# Mutations in a minibinder against a cupin mannose-6-phosphate isomerase

The target is a cupin-superfamily mannose-6-phosphate isomerase from Alphaproteobacteria, or possibly one domain of it. Its binding site spans strands and loops that mix charged and hydrophobic side chains.

Target sequence: MPVEAISLVAKHALFDDVWAPKRVAKLDNYEVKLAKGTGSFDWHAHLDADELFLVTRGNLRIEIEEQLPVILGPGELCVIPKGVRHRPVCLTDEVHLMLLEKAGIVNTGDNPDSDLTQTIEDL

Starting binder, 67 residues: SRAERKRAQKRRLDREFIERLQRVIRAFQRKLRAAEPGSREARELKRRIRIANQLIAEARAEIRRLA

Here is the predicted structure of the unmutated complex.
């Protein structure tokens, strides 16, 4: 298969869904996903997998149980370790995100009954 | 209106954030009571409590602006 560049900006332009991660690439057993956010997501944790958040547009506050929050602007990332409960909150009207996490991770983590649980679409 | 609903949602998120930060402060205070006085851990916990209180003050000010 040919190696091709993936434009995150171009891929983000393909959807308007919020909190509905879209798979854009694979790296071994990890998936590169894009999401858009507004308002807040639900509190959750991924018990067996770390999760990387990278902001490409807007400003995101990640509230973390029993820790100070982390604030990410464009080009900034953090890694939420497995088992750490957190809630992303958008500080701007819209936030564009890239996520890196193991294949098979439910977006709502240990809260699968949340109204925000989504099936992962390929882009 | 849509603008009023957005302001109300943002105030609600700020109130929830304040409540969470208050819990974080209590957790840090518990750890601080168990830490060796004057230790690096104790100094770091005190710094984090100050930051959390500042964030609470900022969120309260935002709630007032959005009222």
């Amino acid at each position: 298969m040919p190696v091709e560049a993936i434009s995150l900006v171009a891929k983000h332009a393909l959807f308007d869904d919020v909190w509905a991660p879209k798979r854009v690439a694979k790296l071994d057993n990890y998936e590169v996903k894009l999401a858009k956010g507004t308002g807040s997501f639900d509190w959750h944790a991924h018990l067996d997998a770390d999760e990387l958040f990278l902001v490409t547009r807007g400003n995101l506050r990640i509230e973390i149980e029993e820790q100070l929050p982390v604030i990410l602007g464009p080009g900034e990332l953090c890694v939420i370790p497995k088992g750490v409960r957190h809630r992303p909150v958008c500080l701007t009207d819209e936030v564009h995100l890239m996520l890196l996490e193991k294949a098979g991770i439910v977006n709502t983590g240990d809260n699968p009954d949340s109204d925000l649980t989504q099936t992962i679409e390929d882009l | 209106s849509r603008a009023e609903r957005k302001r109300a949602q943002k105030r609600r998120l700020d109130r929830e954030f304040i409540e969470r930060l208050q819990r974080v402060i209590r957790a840090f205070q518990r750890k601080l009571r168990a830490a060796e006085p004057g230790s690096r851990e104790a100094r770091e916990l005190k710094r984090r409590i100050r930051i959390a209180n500042q964030l609470i003050a900022e969120a309260r000010a935002e709630i007032r602006r959005l009222a």

The binder's first helix lies across the site, while its second meets target L68 and P69. All structures and binding effects here, however plausible, are computed rather than measured. Each variant is made from and compared with the baseline, the best design so far.

## Variant 1: E16→H, L21→K, V24→A

In the binder's first helix, E16 forms a salt bridge with target R87, L21 grazes target P69, and V24 rests against target E66 and Q67. If these mutations are made, predicted binding falls sharply. No reliable pose emerges, so the lost salt bridge and reduced hydrophobic surface are only possible causes.

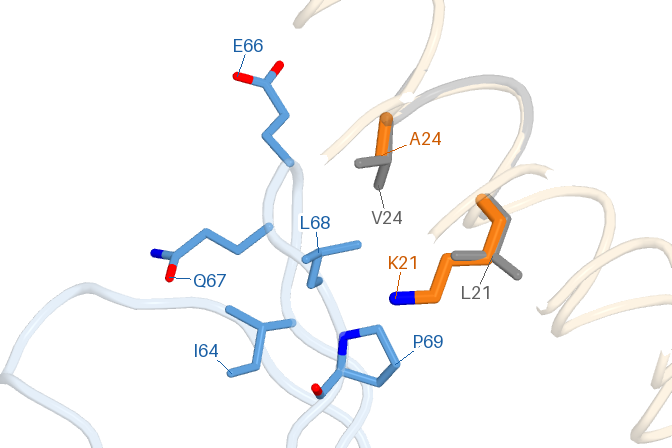
V24→A and L21→K, overlaid on the baseline pose near target E66, Q67 and P69, with old side chains gray, new ones orange and target residues blue. Dashes in these pictures mark polar contacts in a single prediction; the text goes by what most predictions agree on, which may be fewer bonds.

## Variant 2: F17→R, L21→M

Binder F17 packs against target R61, E63 and P69, the proline that binder L21 also brushes. With these mutations, the binder is predicted to bind far less avidly. Its placement is uncertain, but arginine may sacrifice aromatic packing and repel target R61.

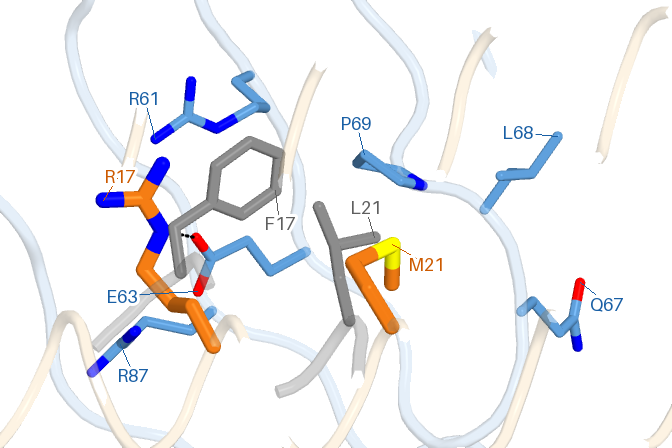
F17→R and L21→M near target R61, E63 and P69.

## Variant 3: F17→N, R20→E, V24→A

Binder F17 covers target R61, E63 and P69, R20 lies against target W43, and V24 meets target E66 and Q67. With all three replaced, modelled engagement is far worse than the baseline's. No dependable complex results, plausibly because shorter side chains remove packing along successive helical turns.

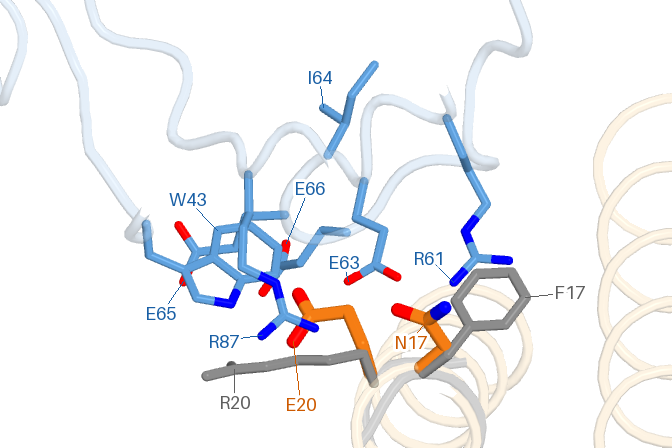
F17→N and R20→E, overlaid on the baseline pose near target W43, R61 and E63.

## Variant 4: F17→Y, R48→K

Binder F17 contacts target R61, E63 and P69, while R48, in the second helix, contacts target L68. Introducing these mutations is expected to raise binding. Both new residues keep the same partners, preserving a ring and a positive charge, so the contacts do not explain the gain. This variant becomes the baseline.

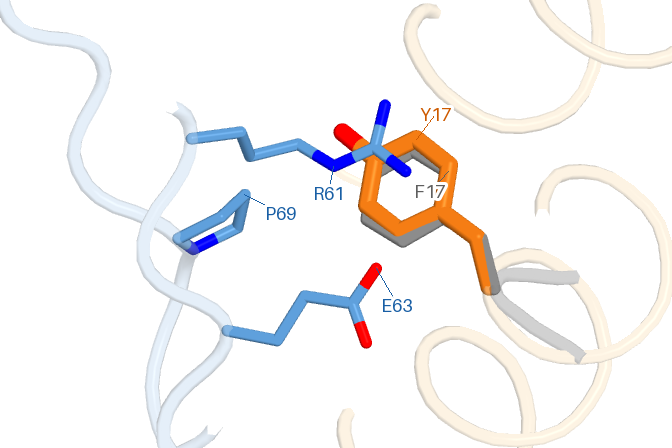
F17→Y beside target R61, E63 and P69.

## Variant 5: E4→A, E36→R

Neither E4, in the binder's first helix, nor E36, in its loop, touches the target steadily. Essentially no effect on affinity is expected. The replacements also lack steady contacts, which may explain the tolerance, and they are not retained.

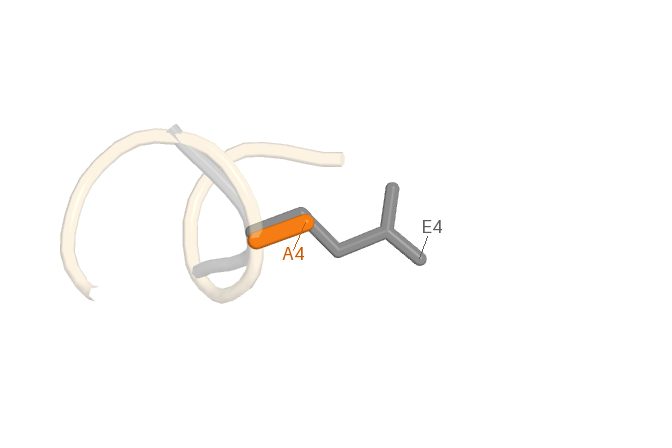
E4→A, with no target residue near enough to draw.

## Variant 6: Y17→F, R20→E, L55→A

Binder Y17 sits on target R61, E63 and P69, R20 on target W43, and second-helix L55 on target P69. If all three are mutated, predicted binding drops steeply, and the pose is unresolved. Beyond the reversal at position 17, glutamate may suit this partly acidic site poorly, and alanine may leave the proline less covered.

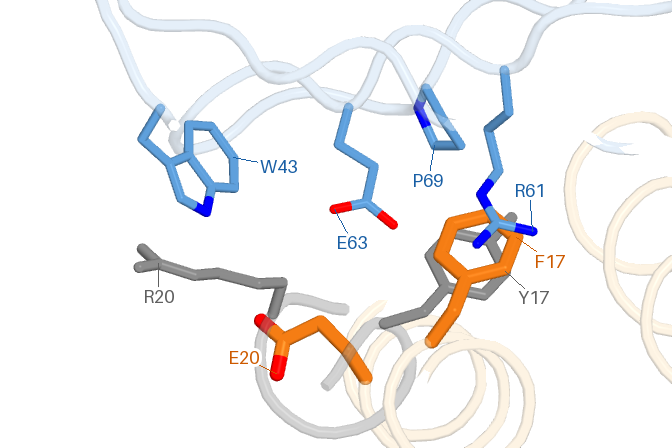
Y17→F and R20→E near target W43, R61, E63 and P69.

## Variant 7: Y17→E, L21→T, A52→L

Binder Y17 packs against target R61, E63 and P69, whereas L21 and A52 only skim target P69 and L68, respectively. With these mutations, the modelled binder binds much less avidly. It cannot be placed reliably, but trading a ring for a negative charge near target E63 is a plausible liability.

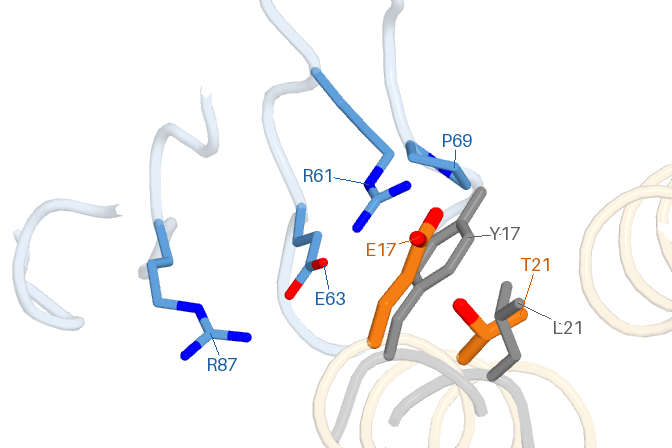
Y17→E and L21→T, overlaid on the baseline pose near target R61, E63 and P69.

## Variant 8: Y17→F, K48→R, I51→A

Binder Y17, on target R61, E63 and P69, and K48, on target L68, revert to their starting identities, while I51, also on target L68, is shortened. With these changes in place, predicted engagement is far poorer than the baseline's.

The reverted residues keep their partners, but A51 scarcely reaches target L68. Binder A27 and F28 also lose target E66 and Q67, respectively. Isoleucine's bulk may help seat both helices, although its effect is not separated from the reversions.

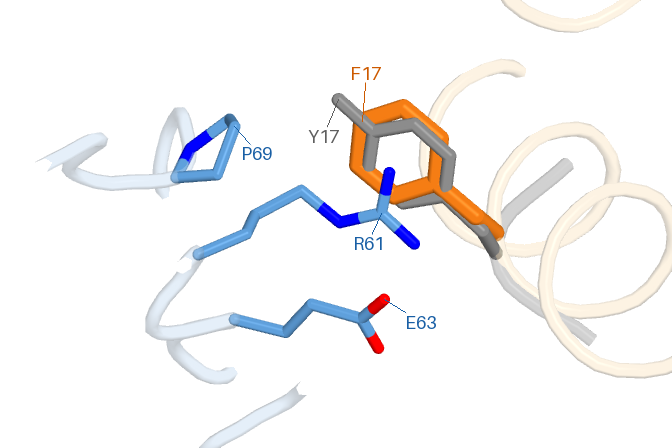
Y17→F beside target R61, E63 and P69.

## Variant 9: L13→T, A27→Y

In the binder's first helix, L13 touches target S40 and A27 touches target E66. Introducing these mutations is expected to lower binding. T13 shifts to target V89, while Y27 stays on target E66. Threonine offers less hydrophobic surface and tyrosine adds bulk without new partners, so either could be responsible.

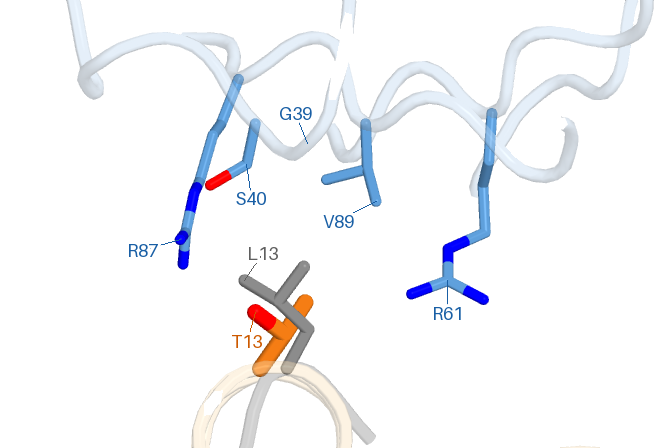
L13→T near target G39, S40 and V89.

## Variant 10: Y17→F, R20→Y, N53→H

Binder Y17 contacts target R61, E63 and P69, R20 contacts target W43, and N53 has no steady partner. The predicted effect on affinity is strongly beneficial.

Y20 keeps target W43, adds packing against target E63, I64 and P69, and hydrogen-bonds to the target backbone at I64 and Q67. F17 keeps its position's partners, H53 makes no steady contact, and binder L13 loses target S40. Tyrosine's broad ring and hydroxyl offer a likely explanation, though no mutation is isolated. All three carry into the new baseline.

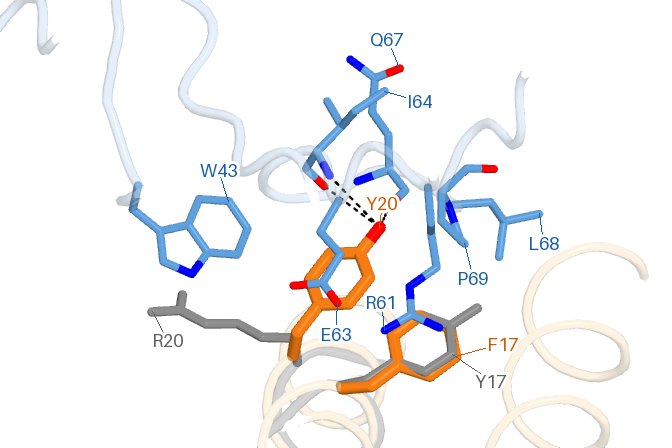
R20→Y and Y17→F among target W43, R61, E63, I64, Q67 and P69.

## Variant 11: F17→V, Y20→F

Binder F17 covers target R61, E63 and P69, while Y20 both packs and bonds to the target backbone. With these mutations, the binder is predicted to bind less avidly. F20 preserves the packing but has no hydroxyl for hydrogen bonding, and V17 loses target P69, against which binder L21 now settles. Either loss could contribute.

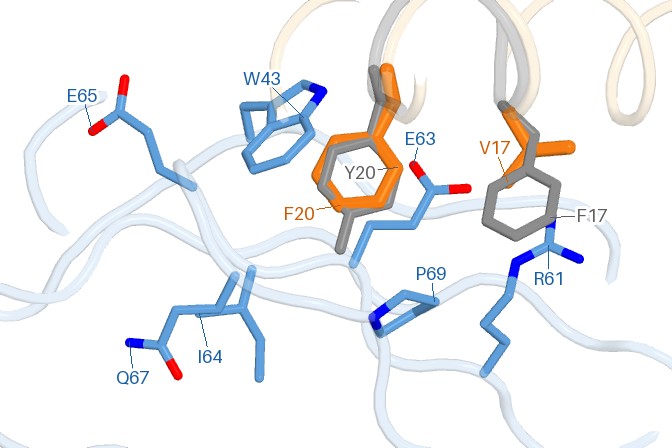
Y20→F and F17→V near target W43, R61, I64, Q67 and P69.

## Variant 12: Y20→K, K48→I

Binder Y20 lies against target W43, E63, I64 and P69, and K48 against target L68. With both replaced, computed engagement is far weaker than the baseline's. No trustworthy pose is found; flexible lysine probably cannot reproduce tyrosine's fit, and the isoleucine's role is unknown.

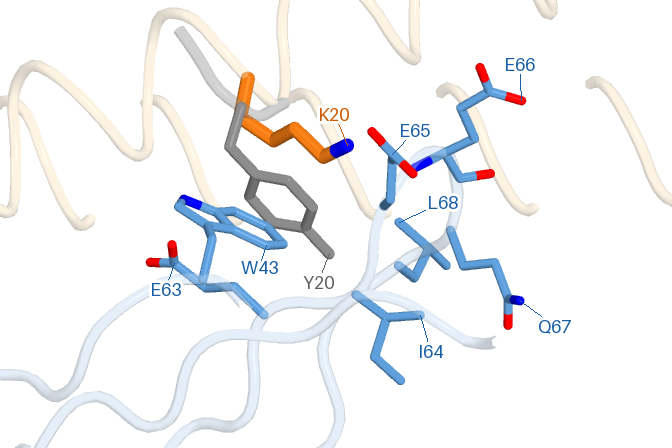
Y20→K near target W43, E63, I64 and Q67.

## Variant 13: Q9→R, L21→K, F28→Y

Binder Q9 and L21 lightly touch target G39 and P69, respectively, while F28 packs against target Q67 and L68. Introducing these mutations is predicted to lower binding greatly. The pose is uncertain and the cause unclear, though a charge at position 21, as in variant 1, may disturb hydrophobic packing.

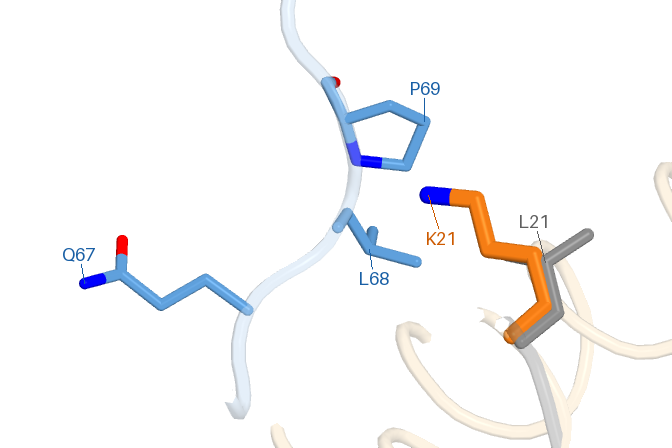
L21→K, overlaid on the baseline pose near target Q67, L68 and P69.

## Variant 14: K6→I, F17→E, R30→K

Binder K6 and R30 form salt bridges with target D93 and E66, respectively, and F17 rests on target R61, E63 and P69. The expected effect on affinity is strongly detrimental. Both bridges disappear. E17 pairs with target R61 but loses target P69 and approaches the like-charged target E63, suggesting that the new ion pair cannot offset the combined costs.

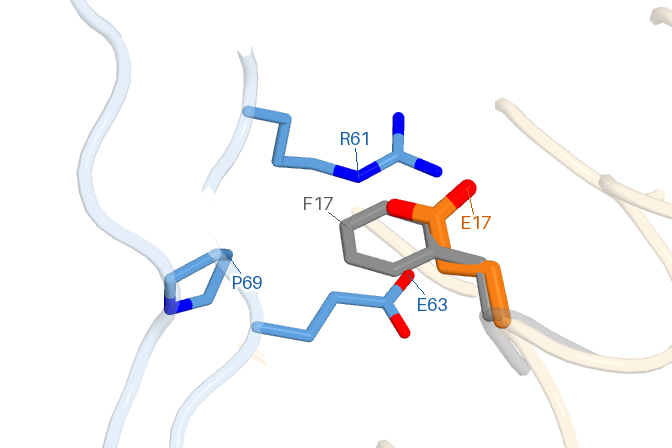
F17→E beside target R61, E63 and P69.

## Variant 15: K6→R, Q29→R, K48→R

Binder K6 pairs with target D93, Q29 has no steady partner, and K48 touches target L68. If all become arginine, predicted binding stays about level. R6 only brushes target D93, R29 remains unengaged, and R48 keeps target L68, so the position 6 salt bridge appears dispensable. The baseline stands.

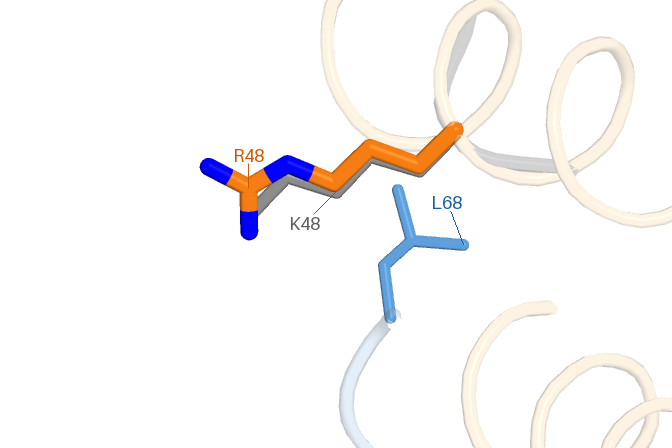
K48→R beside target L68.

## Variant 16: Y20→V, V24→H, R30→H

Binder Y20 reaches from target W43 to the I64 and Q67 backbone, V24 meets target E66 and Q67, and R30 pairs with target E66. With these mutations, the binder is expected to bind far less avidly.

V20 retains only target W43, and H30 loses the salt bridge. H24 packs against target E65 and E66 and hydrogen-bonds to the latter's backbone. Binder A27 loses target E66, while binder F28 moves onto it from target Q67 and L68. The new bond apparently cannot compensate for the disrupted contacts.

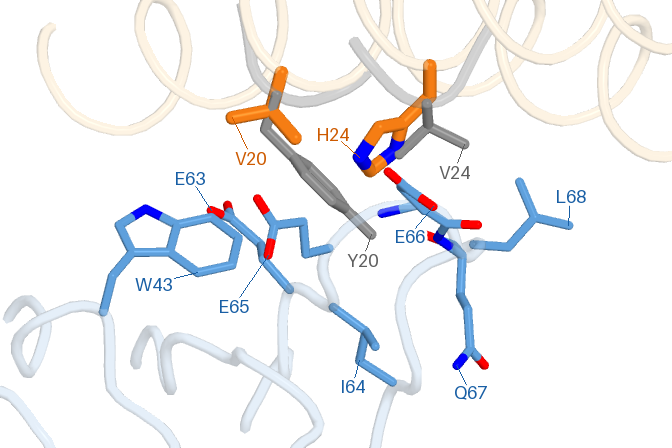
Y20→V and V24→H near target W43, E65, E66 and Q67.

## Variant 17: F17→Q, Y20→F, L55→I

Binder F17, Y20 and L55 all converge on target P69, with Y20 also bonding to the target backbone. With these mutations in place, modelled engagement falls far below the baseline's. Q17 hydrogen-bonds to target R61 but leaves target E63 and P69, F20 packs without hydrogen bonds, and I55 loses steady contact. Reduced coverage of the proline may compound the missing hydroxyl.

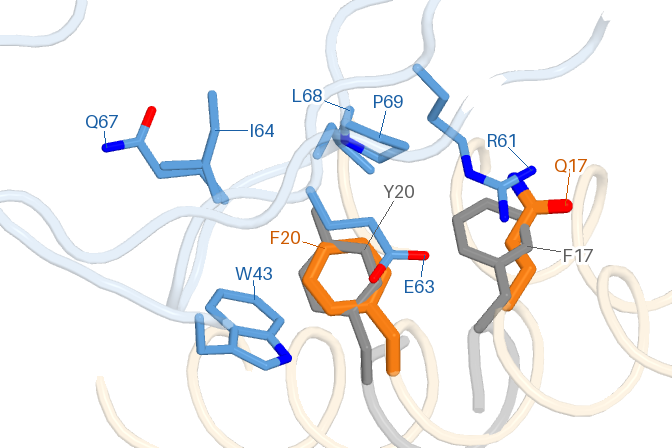
Y20→F and F17→Q near target W43, R61, E63 and P69.

## Variant 18: F17→W, R23→Y, K48→F

Binder F17 contacts target R61, E63 and P69, R23 grazes target W43, and K48 meets target L68. Introducing these aromatics is predicted to lower binding substantially. No clear pose emerges; the bulky rings may crowd the interface, or the lost positive charges may matter.

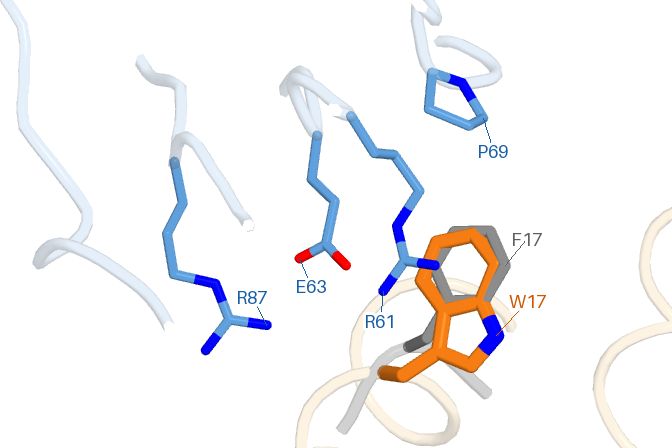
F17→W near target R61, E63, P69 and R87.

## Variant 19: E36→R, S39→G

Binder loop residues E36 and S39 make no steady target contact. No appreciable effect on affinity is expected. Neither replacement gains a partner, consistent with a loop outside the interface, and neither is kept.

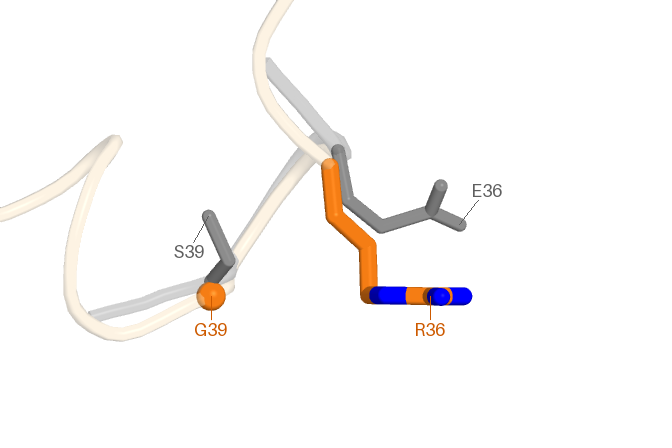
E36→R and S39→G, with no target residue near enough to draw.

## Final design and the target's preferences

The best design is variant 10, which carries R20→Y, R48→K and N53→H relative to the start. It has a confidently modelled interface and far better predicted binding than the starting binder.

Final sequence: SRAERKRAQKRRLDREFIEYLQRVIRAFQRKLRAAEPGSREARELKRKIRIAHQLIAEARAEIRRLA

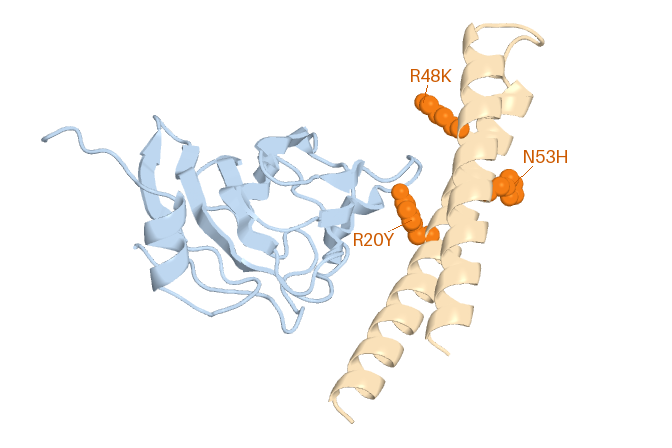
The final complex, with the target pale blue, the binder pale orange and side chains differing from the start as orange spheres.

The predictions favor two aromatic residues on the binder's first helix. At position 20, tyrosine packs against target W43, E63, I64 and P69 while hydrogen-bonding to the backbone. At position 17, phenylalanine or tyrosine spans target R61, E63 and P69.

Around these, the models favor hydrophobic coverage of the target's E66–P69 loop by binder V24, A27, F28, I51 and L55, with lysine or arginine at position 48. Binder K6, E16 and R30 add salt bridges to target D93, R87 and E66, respectively, though the first seems optional.

Designs fare worse when they include charged or smaller residues at 17, lose the tyrosine at 20, place lysine at 21, shorten 51 or 55, or add several bulky rings together. Because mutations come in groups, these individual preferences remain inferences. Changes confined to positions outside the interface leave predicted binding about the same.